Designing a minibinder against a kinesin light chain

The target is a kinesin light chain from Rotaria socialis, possibly just one domain of it. The site is a mostly helical surface where leucines, isoleucines and tyrosines lie among charged side chains.

Target sequence: MEEYSLAHDYLTKLTRIISDENDTRDLALVYYYQGLNFYREGNYTQSMIEYEKALAIQRKLFSEGHSDLGETLRGIGVIYDNVGKYELALEKHLECLAISEKMLSKDHVHIAEAVNNIDVCYDRMGKFEWALEYDIRALEMKQHLFPYDHPDVETNLNNIG

Starting binder, 90 residues: MSEAQRILKRLFDAFEEFVEAGEINDDESPEDIMRRFMEFFIRTEGPPPFPEDPEAELAELMAADPDLAEILHLYITIYARALRRRRRRR

Modelled complex:
């Protein structure tokens, strides 16, 4: 509780600093990180509110897709997963995958994350055969990038730079 | 509040002082602003003499609470861009 309060305070200050500007990528980033911080706190209601604010701006800015939009959609999907709304989570993760394939076909970390989240949704819904198609797509993409098997896929959690 | 969080709060507050002192130049990159702010913070918040490797010590601190350090980086970056946009409107 207290450890997340400091982040909320400074993110709120940022929204005030940029509040007089049109919808911008920076404003969407602030809403995205506020949503992420509420998620880390376990406050899914407020997390969803902030993610939706970020999403609304991002859809205006990135009508053709963008990794920022994908990250917000993934966050929303994860909340739906945590509250047991697996069909809604699946919808968001499928949209995230479509963006990743369209914009970031070379970024297999994001594609692998989306496929994993889709697999979890189908597994929770008892639809295991439907998950297989996405497993095959992920394997084919890994084989295209790494013709010889590379078991280490870095999920870069703390990239300071 | 952890020791790392307390120090990071001091960093946030010091950045606001850094901005108010007029230390940000209009054409600086966010990376240059971060570096100059870190120099400002070390100079003004620590007692002399300065640590032998202040960048390494600050990196260790930011690694202790990566989520909050990420927010600090975002704060500095967005604040600097917002300030440039306001100055250019003039």
């Amino acid at each position: 509780m207290e450890e997340y309060s400091l982040a909320h305070d400074y993110l709120t200050k940022l929204t005030r600093i940029i509040s007089d500007e049109n919808d911008t990528r920076d404003l969407a980033l602030v809403y995205y990180y506020q949503g992420l911080n509420f998620y880390r706190e376990g406050n899914y209601t407020q997390s969803m509110i902030e993610y939706e604010k970020a999403l609304a701006i991002q859809r205006k800015l990135f009508s053709e897709g963008h990794s920022d939009l994908g990250e917000t959609l993934r966050g929303i999907g994860v909340i739906y997963d945590n509250v047991g709304k697996y069909e809604l989570a699946l919808e968001k993760h499928l949209e995230c995958l479509a963006i990743s394939e369209k914009m970031l076909s070379k970024d297999h970390v994001h594609i692998a994350e989306a496929v994993n989240n889709i697999d979890v949704c189908y597994d929770r819904m008892g639809k295991f055969e439907w998950a297989l198609e996405y497993d095959i797509r992920a394997l084919e993409m890994k084989q295209h990038l790494f013709p010889y098997d590379h078991p280490d896929v870095e999920t870069n959690l703390n990239n300071i730079g | 509040m952890s020791e790392a969080q307390r120090i990071l709060k001091r960093l946030f507050d010091a950045f606001e002082e850094f901005v108010e002192a007029g230390e940000i130049n209009d054409d600086e990159s966010p990376e240059d602003i971060m570096r100059r702010f870190m120099e400002f913070f070390i100079r003004t918040e620590g007692p002399p003499p300065f640590p032998e490797d202040p960048e390494a010590e600050l990196a260790e601190l930011m690694a202790a609470d990566p989520d909050l350090a990420e927010i600090l980086h975002l704060y500095i970056t967005i604040y600097a861009r917002a300030l440039r946009r306001r100055r250019r409107r003039r």

All structures and outcomes here are computed predictions, not laboratory measurements. The binder faces the target with helices 1 and 4. Each step changes the template, meaning the best binder so far.

What does L68→Q + I71→L + I78→N + R85→Q do? In helix 4, L68 packs against target L6 and A7, I71 against L11 and Y33, and I78 against L14, I18 and D26, while R85 pairs with target E21 and D26. The variant scores far below the template, with no reliable placement. Turning two nonpolar contacts polar while removing a charge is a plausible cause, though no single change can be blamed.

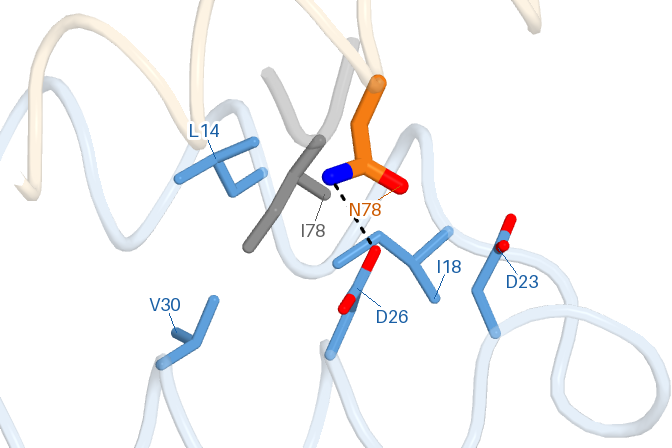
I78→N near target L14, I18 and D26, with the old side chain gray, the new one orange and target residues blue. Throughout, dashed lines are the polar contacts of just the one model drawn; the description keeps to bonds found in a majority of the models.

How does L68→A fare alone? The leucine rests on target L6 and A7. Alanine scores below the template, and the binding pose becomes uncertain. A methyl group is probably too short to cover this nonpolar patch.

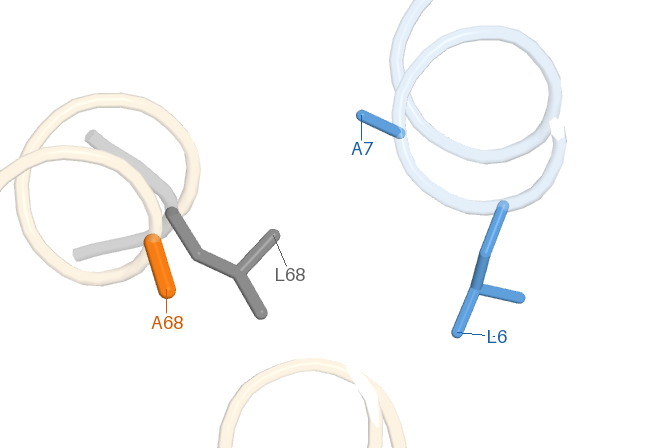
L68→A beside target L6 and A7.

What about K9→E in helix 1, where the lysine lies against target L6? This scores below the template. The glutamate only grazes target Y10. Lysine's longer carbon chain likely suits L6 better, and a negative charge may be unwelcome near the target's acidic N-terminus.

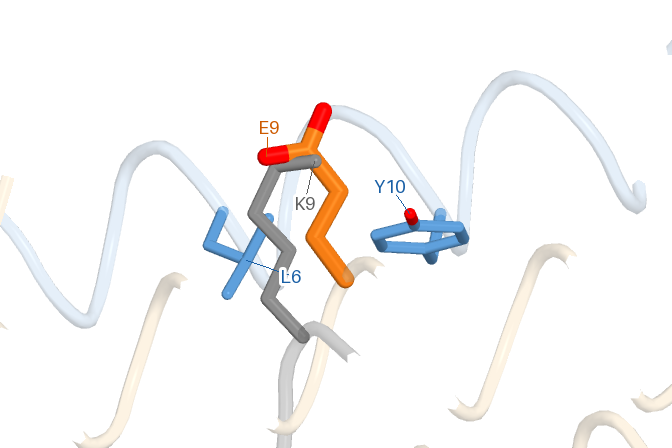
K9→E with target L6 and Y10.

Where does M1→L + E70→K + Y75→W + I78→L lead? M1 brushes target E2, E70 hydrogen-bonds to target Y33 and pairs with R40, Y75 lies on target Y10 and L14, and I78 meets target L14, I18 and D26. The design lands far below the template and has no dependable pose. Lysine facing target R40 could be repelled, and tryptophan could crowd its neighbours, but the effects cannot be separated.

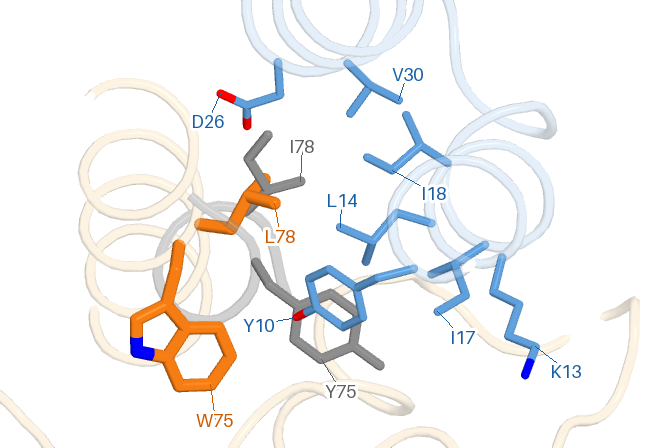
I78→L and Y75→W among target Y10, L14, I17, I18 and D26.

What follows from F12→L + E70→V + R81→F + R85→K? F12 packs against target Y10, E70 engages target Y33 and R40, R81 pairs with target D26, and R85 with both D26 and E21. The result scores far below the template, its docking unresolved. Valine and phenylalanine cannot form salt bridges, which may account for part of the drop.

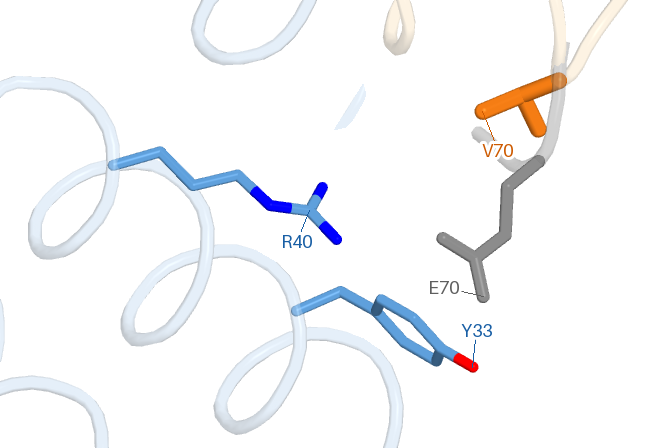
E70→V near target Y33 and R40, with the variant laid onto the earlier design's pose.

How does I71→V compare? The isoleucine sits against target L11 and Y33 and is one carbon larger than its replacement. Valine scores above the template and is carried forward. It touches target A7 and L11, and binder D67 gains packing and a hydrogen bond with target Y4. Binder E70 loses its hydrogen bond to Y33, while L74 leaves target L14 and Q5 stops packing on target E3. The smaller side chain may let helix 4 settle more comfortably.

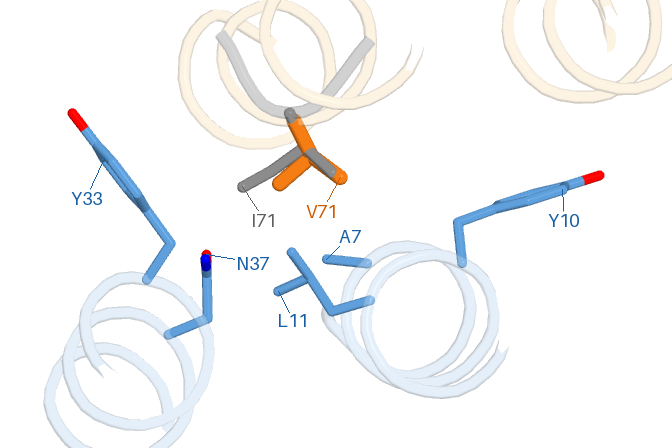
I71→V among target A7, Y10, L11 and Y33.

What happens with Q5→A? This helix 1 glutamine now hydrogen-bonds to the backbone of target E3. The change scores below the template. Alanine still touches E3, and binder S2 picks up a hydrogen bond to it, but D67 loses target Y4. The glutamine's backbone bond probably helps anchor this end of the interface.

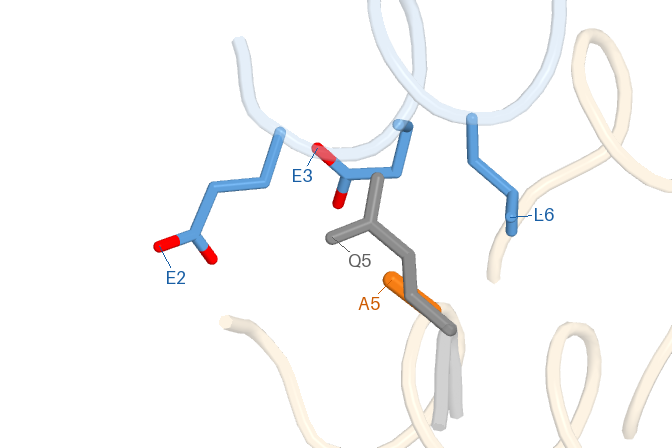
Q5→A near target E2, E3 and L6.

And R81→M, at the helix 4 arginine that forms a salt bridge with target D26? Methionine comes in below the template and makes no lasting target contact. It is long and flexible too, so the missing positive charge is the likely explanation.

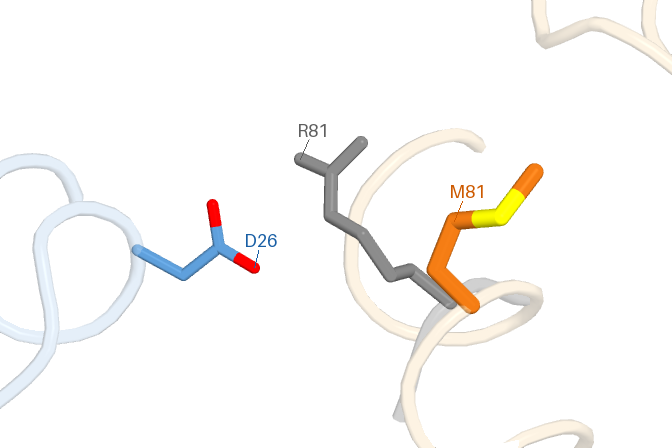
R81→M with target D26.

What is the effect of M1→E + K9→R + V71→E + R81→F? M1 touches target L6, K9 touches L6 and Y10, V71 sits on target A7 and L11, and R81 pairs with target D26. Together they score far below the template, and no trustworthy complex emerges. Burying a carboxylate at 71 would be costly, and losing the bridge at 81 probably adds to the damage.

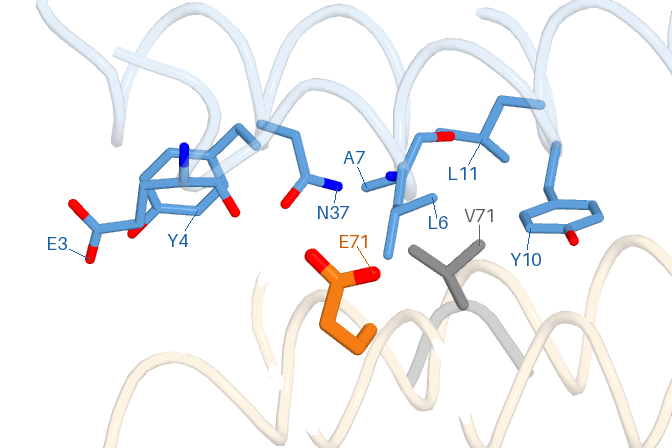
V71→E near target A7, Y10 and L11, with the variant laid onto the earlier design's pose.

How does Q5→M + K9→L + E70→D + R85→K turn out? Q5 bonds to the backbone of target E3, K9 lies on target L6 and Y10, E70 meets target Y33 and R40, and R85 pairs with target D26. The set falls far below the template, leaving the binder's position in doubt. Methionine cannot replace the glutamine's hydrogen bond and aspartate has less reach than glutamate, either of which might contribute.

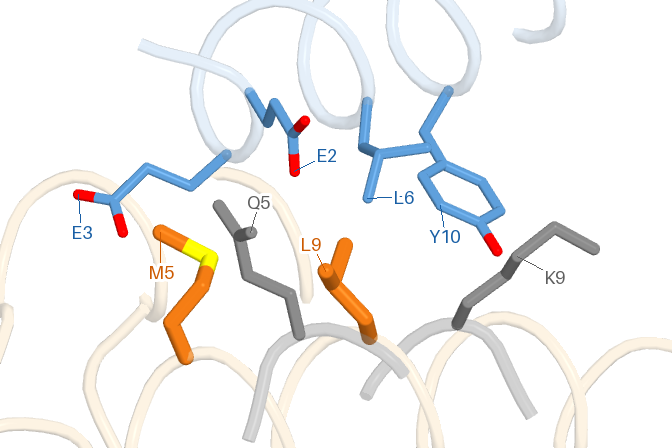
K9→L and Q5→M near target E2, E3, L6 and Y10.

What does I78→L do by itself? The isoleucine contacts target L14, I18 and D26. Leucine scores above the template and replaces it. It keeps L14 and D26, while binder Y75 reaches target I17, R81 packs against D26, and R86 gains a salt bridge with target D20. Moving the branch away from the backbone may improve the fit, and leucine generally suits helices. This change also appeared in the group containing E70→K, so a group's result need not hold for each member.

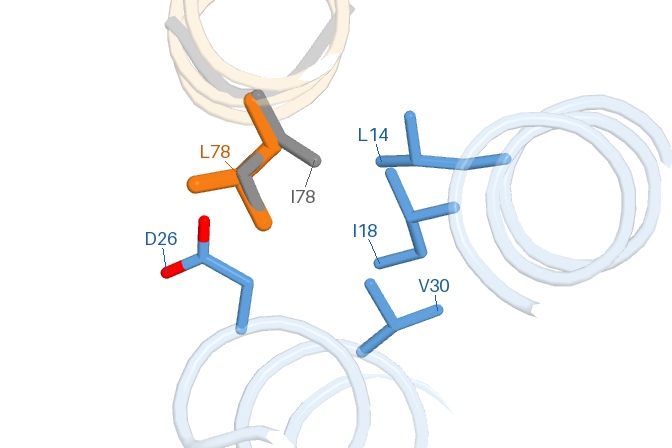
I78→L among target L14, I18, D26 and V30.

What comes of F12→Y + D13→V + R85→N + R89→H? F12 packs against target Y10 and D13 hydrogen-bonds to it, while both arginines pair with target E21, and R85 also with D26. This design scores far below the template. Y12 adds a hydrogen bond to target K13 and N85 finds target D23, but V13 loses touch with the target and H89 only skims target N22. Binder M1, Q5 and D67 also lose contacts. The new bonds apparently fail to make up for those given up.

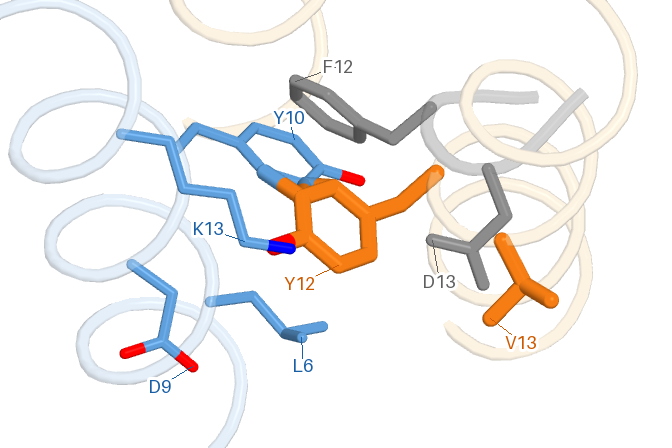
F12→Y and D13→V near target L6, D9, Y10 and K13.

Where does D13→R + E70→W + V71→W + R86→L stand? D13 bonds to target Y10, E70 meets target Y33 and R40, V71 touches target A7 and L11, and R86 engages target D20 and the I17 backbone. It stands far below the template, without a credible binding arrangement. Two tryptophans probably overfill the space, and several polar links are given up as well.

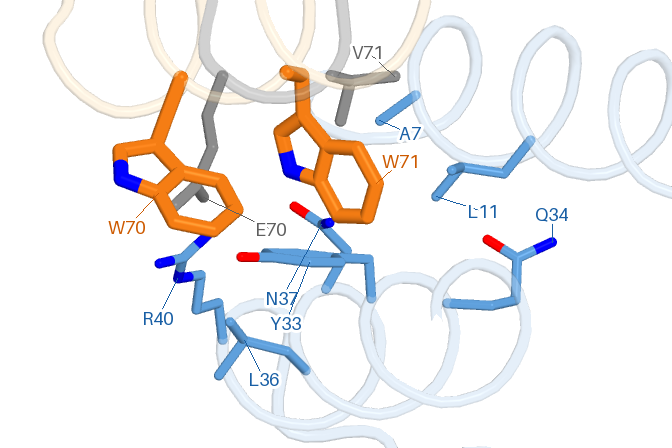
V71→W and E70→W near target A7, L11, Y33 and R40, with the variant laid onto the earlier design's pose.

What about A4→D, at a helix 1 alanine with no regular target contact? The variant scores below the template. Aspartate also stays clear of the target, and distant binder R89 switches from target E21 to D20. The contacts do not explain the drop.

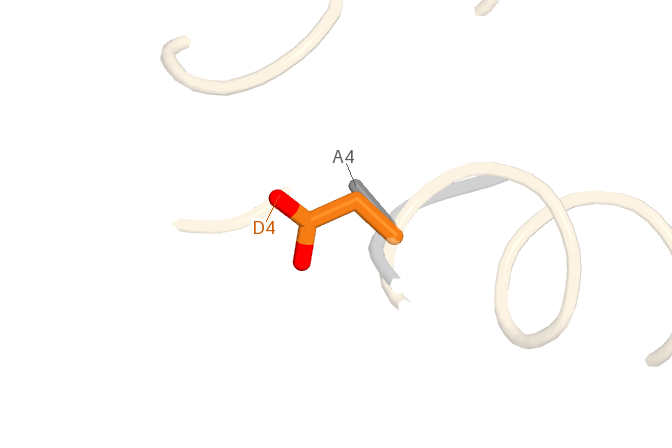
A4→D, with no target residue close enough to draw.

How does M1→Q + E16→L + R81→T + R89→Q perform? M1 rests on target L6, and E16, R81 and R89 form salt bridges with target K13, D26 and E21, respectively. The combination scores far below the template and yields no convincing pose. Removing charge pairs on both helices is a likely reason.

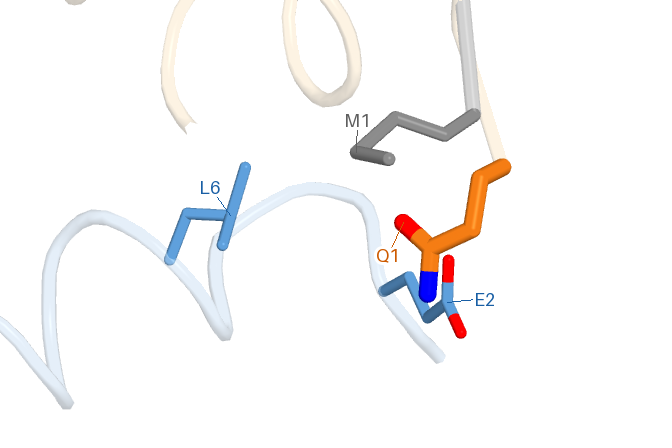
M1→Q near target E2 and L6, with the variant laid onto the earlier design's pose.

What results from L8→F + F18→A + T77→V + R85→K? L8 and F18 in helix 1 and T77 in helix 4 have no consistent target contact, whereas R85 pairs with target E21 and D26. The design scores above the template and becomes the new one. The first three positions remain off the interface, and K85 only brushes D26. Binder Q5 gains target L6, while Y75 loses target I17 and R89 its bridge to E21. These contacts do not explain the gain. Packing within the binder might, but no one change can take the credit.

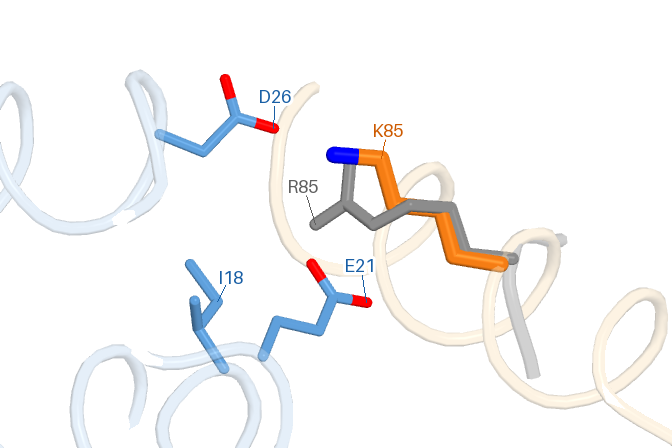
R85→K near target I18, E21 and D26.

What does D65→H do, at a loop residue that makes no sustained contact with the target? It scores about level with the template, which stays. Histidine skims target E3. Binder Q5 trades its backbone bond and L6 contact for packing on target E2 and E3, and D67 stops packing on target Y4 and nears the like-charged E3. The rearrangement seems to bring no net benefit.

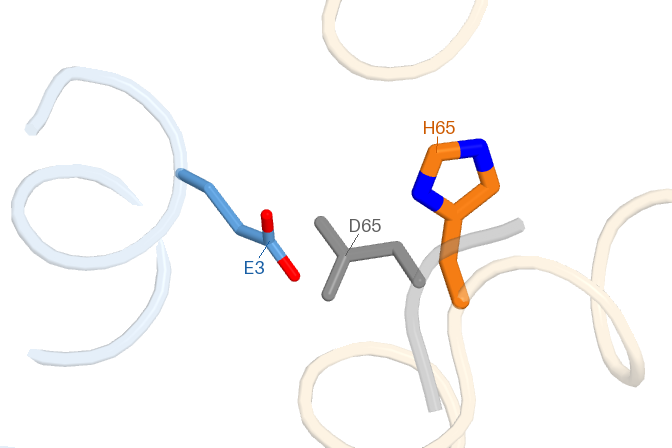
D65→H beside target E3.

And E3→R, at a position in the binder's helix 1 that does not engage the target? The score is essentially unchanged, so the template is kept. Arginine finds no partner either, although binder R89 regains its bridge to target E21. Charge here probably matters little.

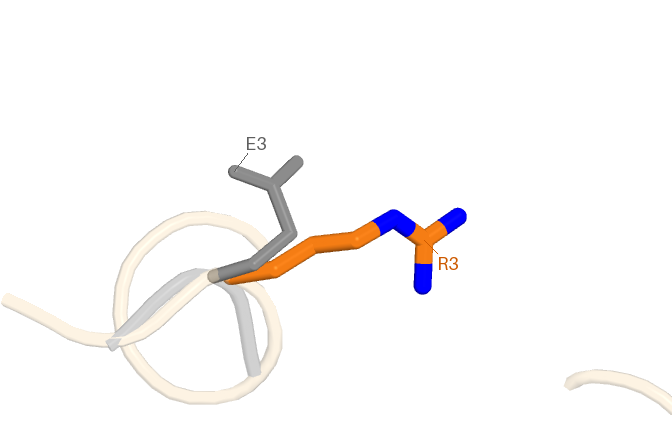
Binder E3→R, with no target residue near enough to show.

The best design carries L8→F + F18→A + I71→V + T77→V + I78→L + R85→K. It scores far above the starting binder, and its interface is predicted with confidence.

Final sequence: MSEAQRIFKRLFDAFEEAVEAGEINDDESPEDIMRRFMEFFIRTEGPPPFPEDPEAELAELMAADPDLAEVLHLYIVLYARALRKRRRRR

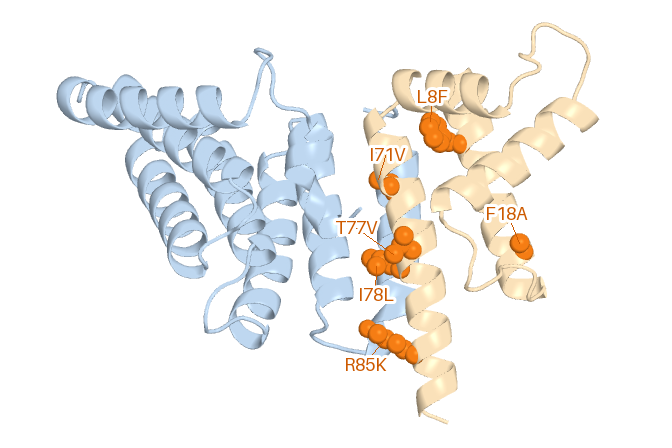
The whole final complex, with the target pale blue, the binder pale orange and side chains that differ from the start as orange spheres.

The predictions favor a well-fitted nonpolar face on helix 4: leucine at 68 for target L6 and A7, a small valine at 71 for target A7 and L11, and leucine at 78 for target L14 and I18. On helix 1, they favor glutamine at 5 for the target E3 backbone and lysine at 9 against target L6. Arginine at 81 supplies the positive partner for target D26, whereas the salt bridges at 85 appear dispensable.

The best design also keeps F12, D13 and Y75 around target Y10, E16 opposite target K13, and D67 and E70 opposite target R40, though none was tested alone. For predicted binding, avoid alanine at 5 or 68, an acid at 4 or 9, and loss of the charge at 81. Bulky or charged residues at 71, polar ones at 68 or 78, and loss of the glutamate at 70 also look unfavorable, although that evidence comes only from grouped changes.